The target is a bacterial thioesterase domain-containing protein.

Target sequence: MSDAPSVPPAKPSQAALDRYAELFNQSLTLRHFGAQVAFPEGRKVVVTIPELKPEHRGGVGSAAAVNGGILAALFDYAIGTSGALVDPSRRCATVQLSMSFQRPVTGDHLRVEAEIDSQGLTLLFATARVYDSQDRVCGQCQGVVRLSNLPWPSGESPAAN

Starting binder sequence: MDELVKTIRARFVDGDSSMTVYIRIYRKSDNHYKVTIKFDYDNENFISDDYVYPLLLKAFSFF

In silico complex, binder last:
Amino acid sequence: MSDAPSVPPAKPSQAALDRYAELFNQSLTLRHFGAQVAFPEGRKVVVTIPELKPEHRGGVGSAAAVNGGILAALFDYAIGTSGALVDPSRRCATVQLSMSFQRPVTGDHLRVEAEIDSQGLTLLFATARVYDSQDRVCGQCQGVVRLSNLPWPSGESPAAN
Amino acid sequence: MDELVKTIRARFVDGDSSMTVYIRIYRKSDNHYKVTIKFDYDNENFISDDYVYPLLLKAFSFF
């Protein structure tokens, strides 16, 4: 057995994460919401809607508040893409979300931030928070994401560059 | 105990894979809601976001 210290698992490069975000930001769903995903410093997921529009609104308790369904979808996106922080080449899927909406989201923009709390063999546990235009925390979500042991689909791995 | 306001169960099929979504919405107080969502996949290859997000939008519209 080698006495050399174990090499820590490689973390995805910021370049790989930026490329991953570029692909996701081209999705019809994110474009429909006017939303963007990013992985600043490779440590967290940030999903933003830089300009809230009337079609985002109509939330519980206020016509000016963002609809809870929009917020739920953004939580799913933020937590679901957190698997990229571990390995953007492995398949992952959201298994469970538990959300608490404590304050209406109002103002002209919002963001959701997610980070990994703990990692098992196939499961990631992540927490996300949604912030309004005044940086108040308006809700949070605990999520479970399955990071599959399956490799990227056969024959669909990028060719060696 | 939180008041259960709504439950939704929906199943989506896309190709040879499927997913069932279970949504429960609880009211804790005015302007304070808790929501749980479970995703139950037949196959880890299910990839259709288009069905899930409209369901989420509809789930909150009855308030």

The structures and binding effects described here, however plausible, are computed predictions and have not been measured.

## Trial 1

Does V35A + K38L + F39Y + L57F weaken the interaction between the binder and the target?

Result: No, it is predicted to tighten, and this variant becomes the running best. On the binder's third strand, Y39 keeps the packing against target T94, V95 and L97, and its hydroxyl adds a hydrogen bond to target D76. A35 gives up packing on target M99 and F101 but keeps its backbone bond to M99, which the binder's helix residue F60 now contacts. Positions 38 and 57 keep their partners. No mutation can be credited individually.

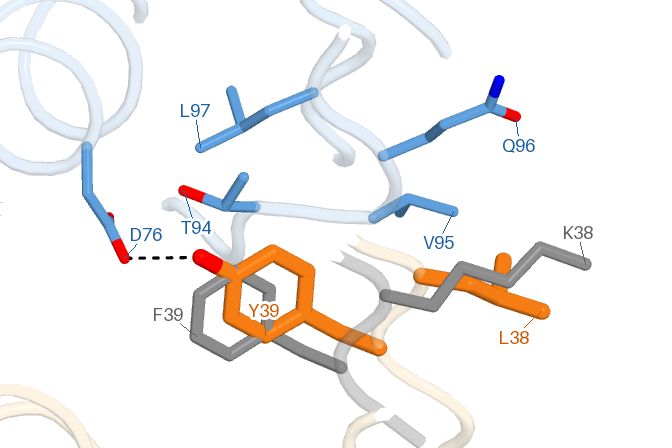
F39Y and K38L near target D76 and T94 to L97, with old side chains gray, new ones orange and target residues blue. Dashes in these pictures mark polar contacts in a single prediction; a bond that most other predictions lack is treated as absent in the text.

## Trial 2

Which word fits the binding of the H32S + Y53F variant: stronger or weaker?

Result: Much weaker, by prediction, with no reliable bound structure. In the running best, binder H32 hydrogen-bonds to target S100 and rests against Q102, while Y53, on the helix, lies among target T29, F33, A73, D76 and Y77. Serine may be too short to replace histidine, and phenylalanine lacks a hydroxyl beside an acidic residue. Either could matter.

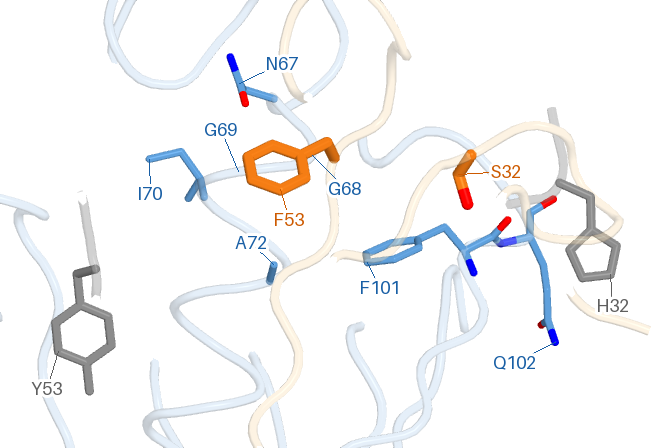
Y53F and H32S overlaid on the earlier design's pose, with target N67 to I70, A72, F101 and Q102.

## Trial 3

What would you expect A35E + I37E to do to binding, if anything?

Result: Probably weaken it greatly; the prediction cannot place the binder with any certainty. Both positions pair with the target's strand through their backbones, and I37 also covers target L97 and M99. Burying carboxylates against these nonpolar side chains would likely cost water interactions with nothing in return.

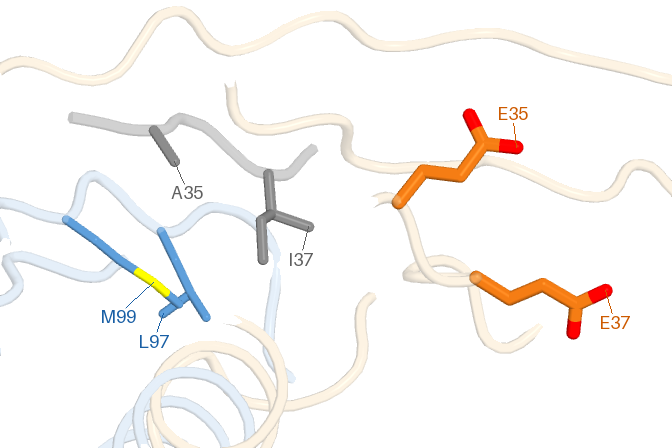
I37E and A35E overlaid on the earlier design's pose, beside target L97 and M99.

## Trial 4

Does I47L + Y51D + F57A + F62L loosen the binder's hold?

Result: Yes, sharply in the prediction, which finds no convincing complex. Beforehand, binder I47 leans on target R91, F57 covers G69 and I70, and F62 makes a backbone bond with V60. Alanine would leave much of the G69 and I70 patch bare. Y51 has no consistent target partner, though aspartate there could unsettle the binder's own helix.

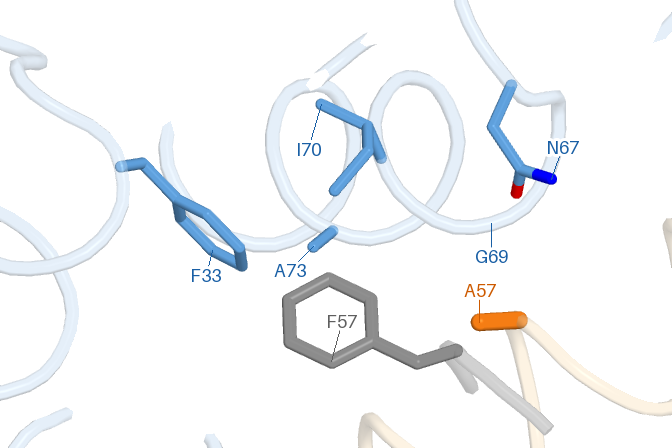
F57A with target F33, N67, G69, I70 and A73.

## Trial 5

Is binding stronger or weaker with Y53R + F57L?

Result: Stronger, as predicted, making this the new running best. R53 trades most of the tyrosine's broad packing for a salt bridge with target D76, while still touching Y77. Leucine, restored at binder position 57, keeps target G69 and I70 and also reaches F33 and A73, both formerly contacted by Y53. The mutations may complement each other, one supplying charge and the other covering nonpolar surface.

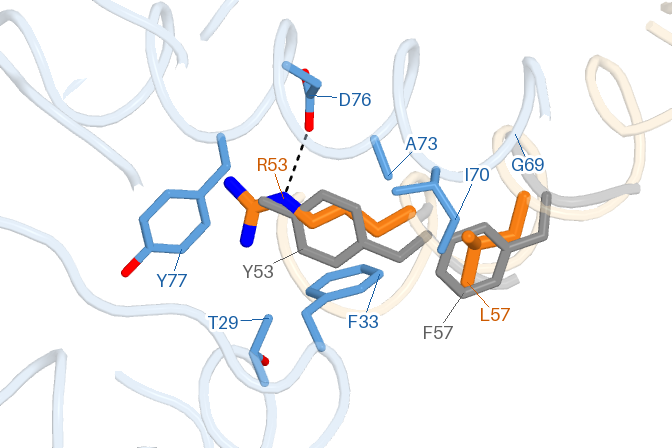
Y53R and F57L among target T29, F33, G69, I70, A73, D76 and Y77.

## Trial 6

What effect, if any, would you expect from Y41D + F63L?

Result: Much weaker predicted binding, with the binder sitting differently. Y41 packs against target A93 and T94 and hydrogen-bonds to the T94 backbone, whereas the short, charged D41 holds no lasting contact. At the binder's tail, L63 makes a backbone bond with target V60 but loses the phenylalanine's packing on G68 and F101. Giving up both anchors may explain the shift.

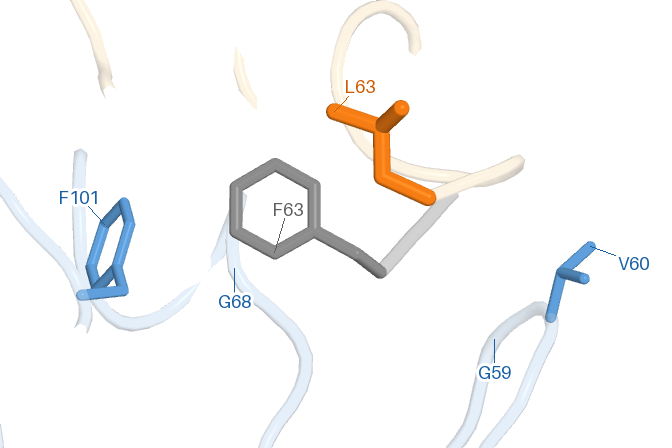
F63L near target G59, V60, G68 and F101.

## Trial 7

Does Y39F + F63M weaken the interaction?

Result: No, the modelled interaction tightens, and this becomes the running best. M63 keeps the packing on target G68 and F101 and adds both packing and a backbone bond with V60, perhaps because its flexible chain fits this loop well. Binder S61 gains a backbone hydrogen bond to target N67.

F39 retains its strand contacts but loses the bond to target D76. Binder R53 also leaves D76 and Y77 for target F33, and L57 loses A73. Since the design improves anyway, polar bonds to D76 appear dispensable.

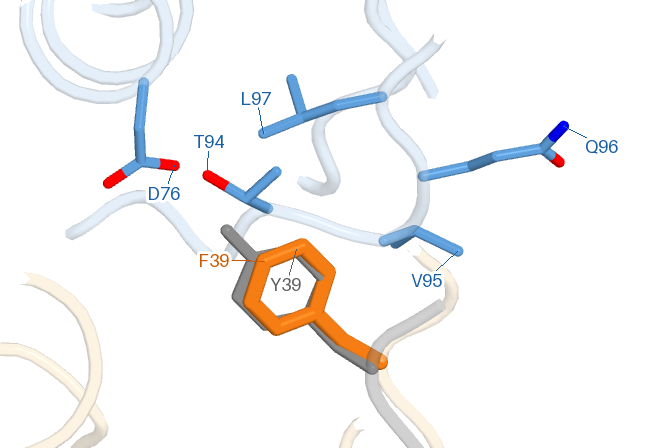
Y39F beside target D76 and T94 to L97.

## Trial 8

Would you call the binding of L38V + F60L stronger or weaker?

Result: Weaker, according to the prediction. Binder F60 fills a hollow formed by target G68, A72, M99 and F101. Leucine makes backbone bonds with G68 and G69 but loses that packing, and binder L56 slips off target A73 and D76. Position 38 only grazes the target with either side chain, so the missing ring is the likelier cause.

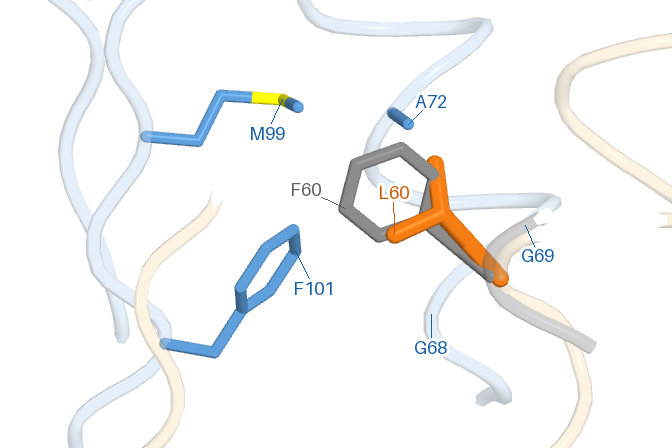
F60L with target G68, G69, A72, M99 and F101.

## Trial 9

How would you expect H32M + I37P + L56N + L57V to affect binding?

Result: It probably weakens it severely, as no dependable complex is predicted. Proline lacks the backbone NH used in strand pairing, a likely problem where binder I37 pairs with target L97. Methionine cannot reproduce the bond from binder H32 to target S100. On the helix, N56 brings a polar group to target A72 and A73, and V57 has less reach toward G69 and I70.

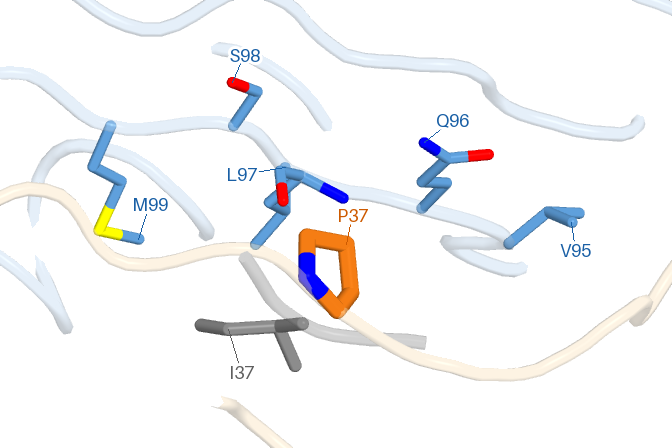
I37P overlaid on the earlier design's pose, along target V95 to M99.

## Trial 10

Does E44G + F62Y weaken the interaction?

Result: Yes, it is predicted to. Both loop residues start out only brushing the target. G44 gains a backbone hydrogen bond to target R146, and Y62 stays marginal beside V60. Elsewhere, binder D49 comes close to the like-charged target D76, while binder I47 loses R91 and S61 loses N67. These indirect costs may outweigh the gains, which include a bond from binder D50 to target T29.

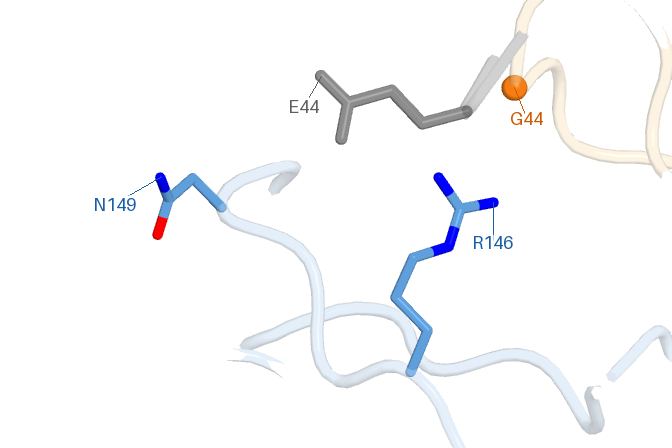
E44G near target R146 and N149.

## Trial 11

Stronger or weaker: which describes binding after L38G + D50E?

Result: Far weaker, by prediction. The local contacts do not explain it, since position 38 hardly meets the target and position 50 has no stable partner before or after. Glycine may destabilize the binder's strand, which could account for more distant losses: binder I47 leaves target R91, and L56 leaves A72 and A73.

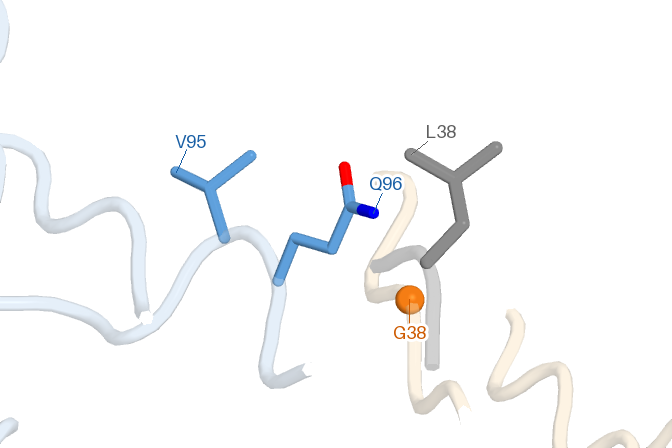
L38G beside target V95 and Q96.

## Trial 12

What, if anything, should Y41M + L57I + F60L + S61V do to binding?

Result: It is expected to weaken it considerably. M41 still touches target A93 but cannot make the tyrosine's hydrogen bond to T94. L60 contacts target G68 and G69, leaving A72, M99 and F101, while V61 trades a backbone bond to N67 for one to V60. I57 keeps its partners and adds target F33. As in trial 8, losing the F60 ring is a plausible contributor.

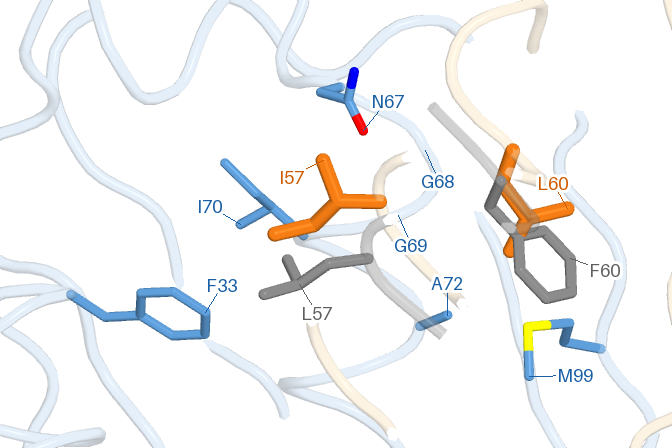
F60L and L57I among target F33, N67 to I70, A72 and M99.

## Trial 13

Does Y33T + F39I + R53K + L57N loosen the complex?

Result: Yes, greatly; the prediction settles on no trustworthy arrangement. The binder gives up the Y33 ring against target F101 and the F39 ring against T94, V95 and L97. N57 places an amide at the nonpolar G69 and I70 patch, and K53 lacks the flat guanidinium that arginine can offer target F33. Any of these could contribute.

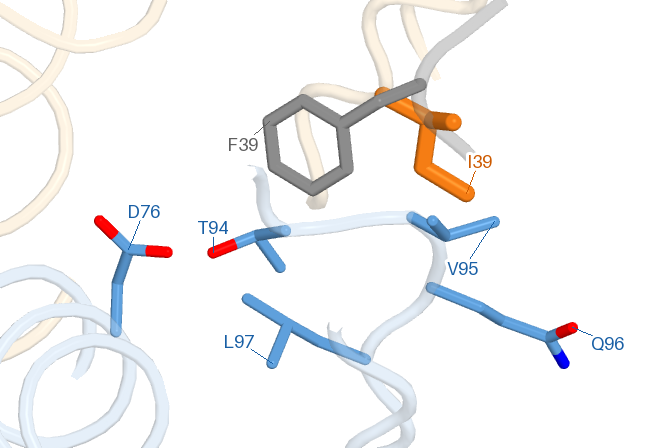
F39I overlaid on the earlier design's pose, with target D76 and T94 to L97.

## Trial 14

Which word suits the binding of F60N + M63H: stronger or weaker?

Result: Weaker, by a wide predicted margin. N60 abandons the hollow between target G68, A72, M99 and F101 and merely skims N67. H63 loses G68 and F101 and scarcely reaches V60. Binder Y33 also stops packing on target F101. This region seems to need nonpolar bulk that these polar side chains do not supply.

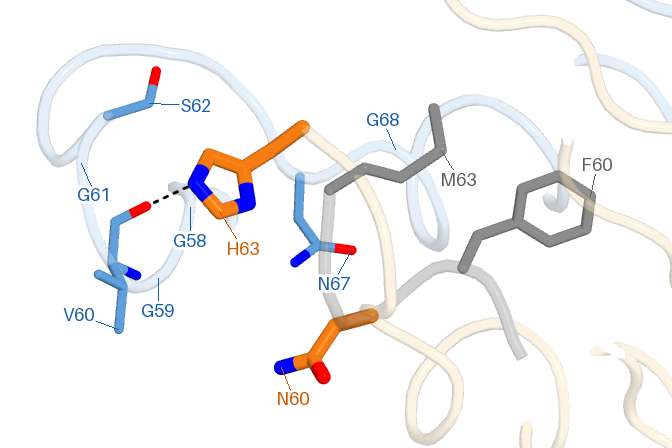
M63H and F60N beside target G58 to S62, N67 and G68.

## Trial 15

What would you expect of R53I + M63Q?

Result: A large drop in predicted binding. I53 keeps target F33 and adds T29 and A73, but Q63 loses the methionine's hold on V60, G68 and F101. Glutamine is similar in length to methionine, so its polarity is the likelier problem. Still, binder Y33, I47 and L56 also lose contacts, and a cost from I53 cannot be excluded.

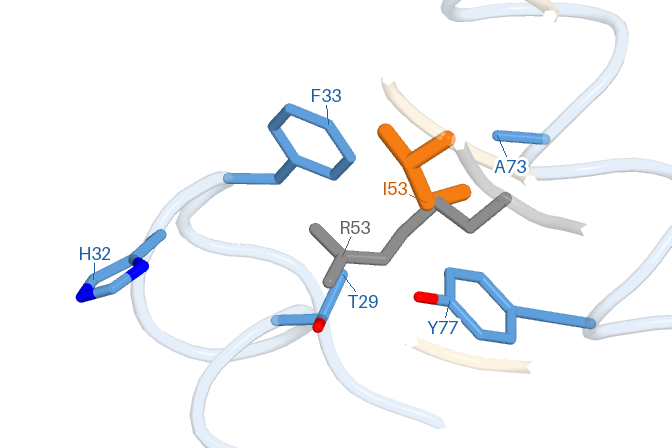
R53I among target T29, H32, F33, A73 and Y77.

## Trial 16

Does N31R + A35P + Y41K + F60Y weaken the interaction?

Result: Yes, heavily, with no credible binding mode predicted. P35 would disrupt backbone pairing with target M99, and K41 replaces the ring that lies on A93 and bonds to T94. Y60 brings a hydroxyl to a nonpolar hollow, while R31 adds bulk and charge beside target P104. Their effects cannot be separated.

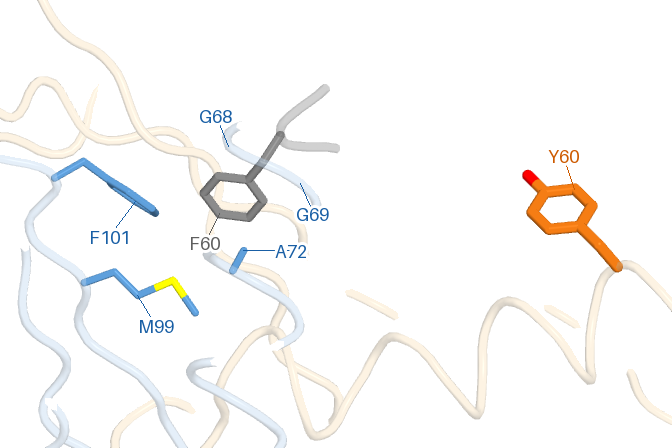
F60Y overlaid on the earlier design's pose, with target G68, G69, A72, M99 and F101.

## Trial 17

Is binding stronger or weaker with D50E + S61D?

Result: Neither; it is predicted to be about equal, so the running best stands. D61 keeps the backbone bond to target N67 and adds another hydrogen bond to it, perhaps worth little in competition with water. E50 still has no regular partner. Its apparent tolerance here points toward L38G as the trouble in trial 11.

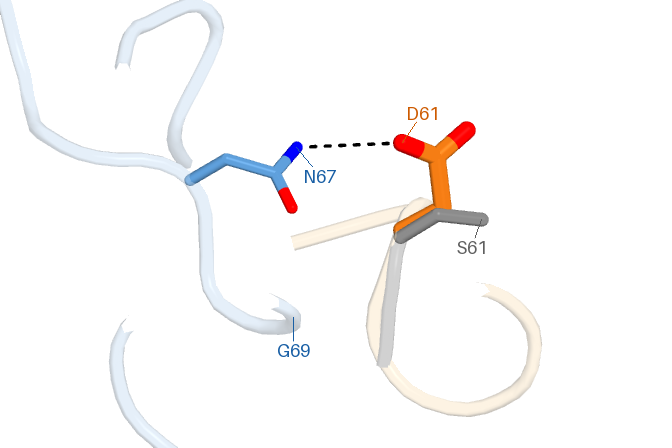
S61D near target N67 and G69.

## Trial 18

How would you expect Y33L + F39Y + L57F + M63L to change binding?

Result: It is predicted to fall steeply, with no well-defined complex. Y39 and F57 appeared together in an earlier running best, so suspicion falls more on L33 and L63, although the context has changed. Both replace binder side chains that pack on target F101, and leucine at position 63 already lost that contact in trial 6.

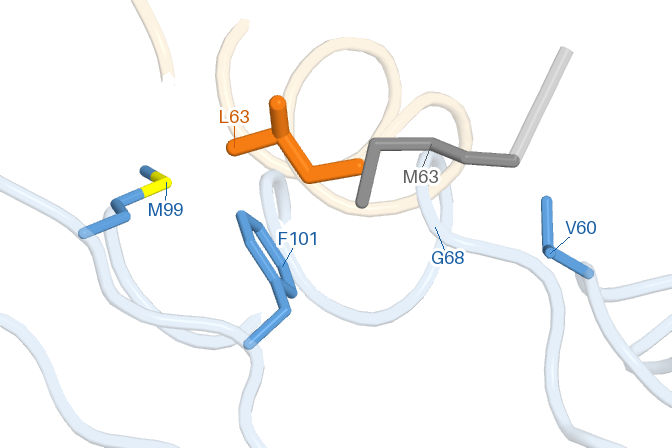
M63L overlaid on the earlier design's pose, near target V60, G68, M99 and F101.

## The design and its target

The overall best is the trial 7 design. It carries V35A + K38L + Y53R + F63M relative to the start, with positions 39 and 57 back at their original residues. It is predicted to bind far better than the starting design, with a confidently modelled interface.

Final binder sequence: MDELVKTIRARFVDGDSSMTVYIRIYRKSDNHYKATILFDYDNENFISDDYVRPLLLKAFSFM

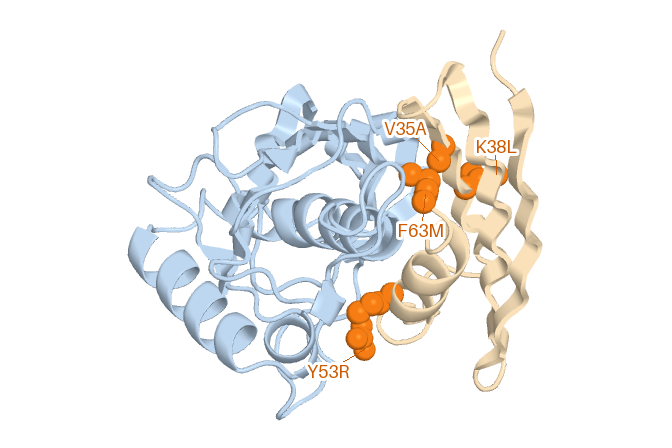
The final complex, with the target pale blue, the binder pale orange and side chains that differ from the start as orange spheres.

The predictions favor a binder strand that pairs through positions 33, 35, 37 and 39 with target F101, M99, L97 and V95. They favor aromatic rings at 33 and 39, a small residue at 35 and a hydrophobic one at 37. At the strand's ends, binder H32 bonds to target S100, and Y41 combines packing on A93 with a bond to T94.

On the binder's helix and tail, they favor leucines at 56 and 57 over target G69 to A73, phenylalanine at 60 in the hollow by M99 and F101, and methionine at 63 against V60, G68 and F101. Arginine suits position 53, even without a salt bridge to target D76.

Most mutations were tested in groups, so individual preferences remain inferences. Taken together, the predictions argue against proline or glycine in the pairing strand, charges facing target L97 and M99, and smaller or polar replacements at binder positions 41, 57, 60 and 63. Extra hydrogen bonds at the rim appear to matter less than keeping the strand paired and the nonpolar surface covered.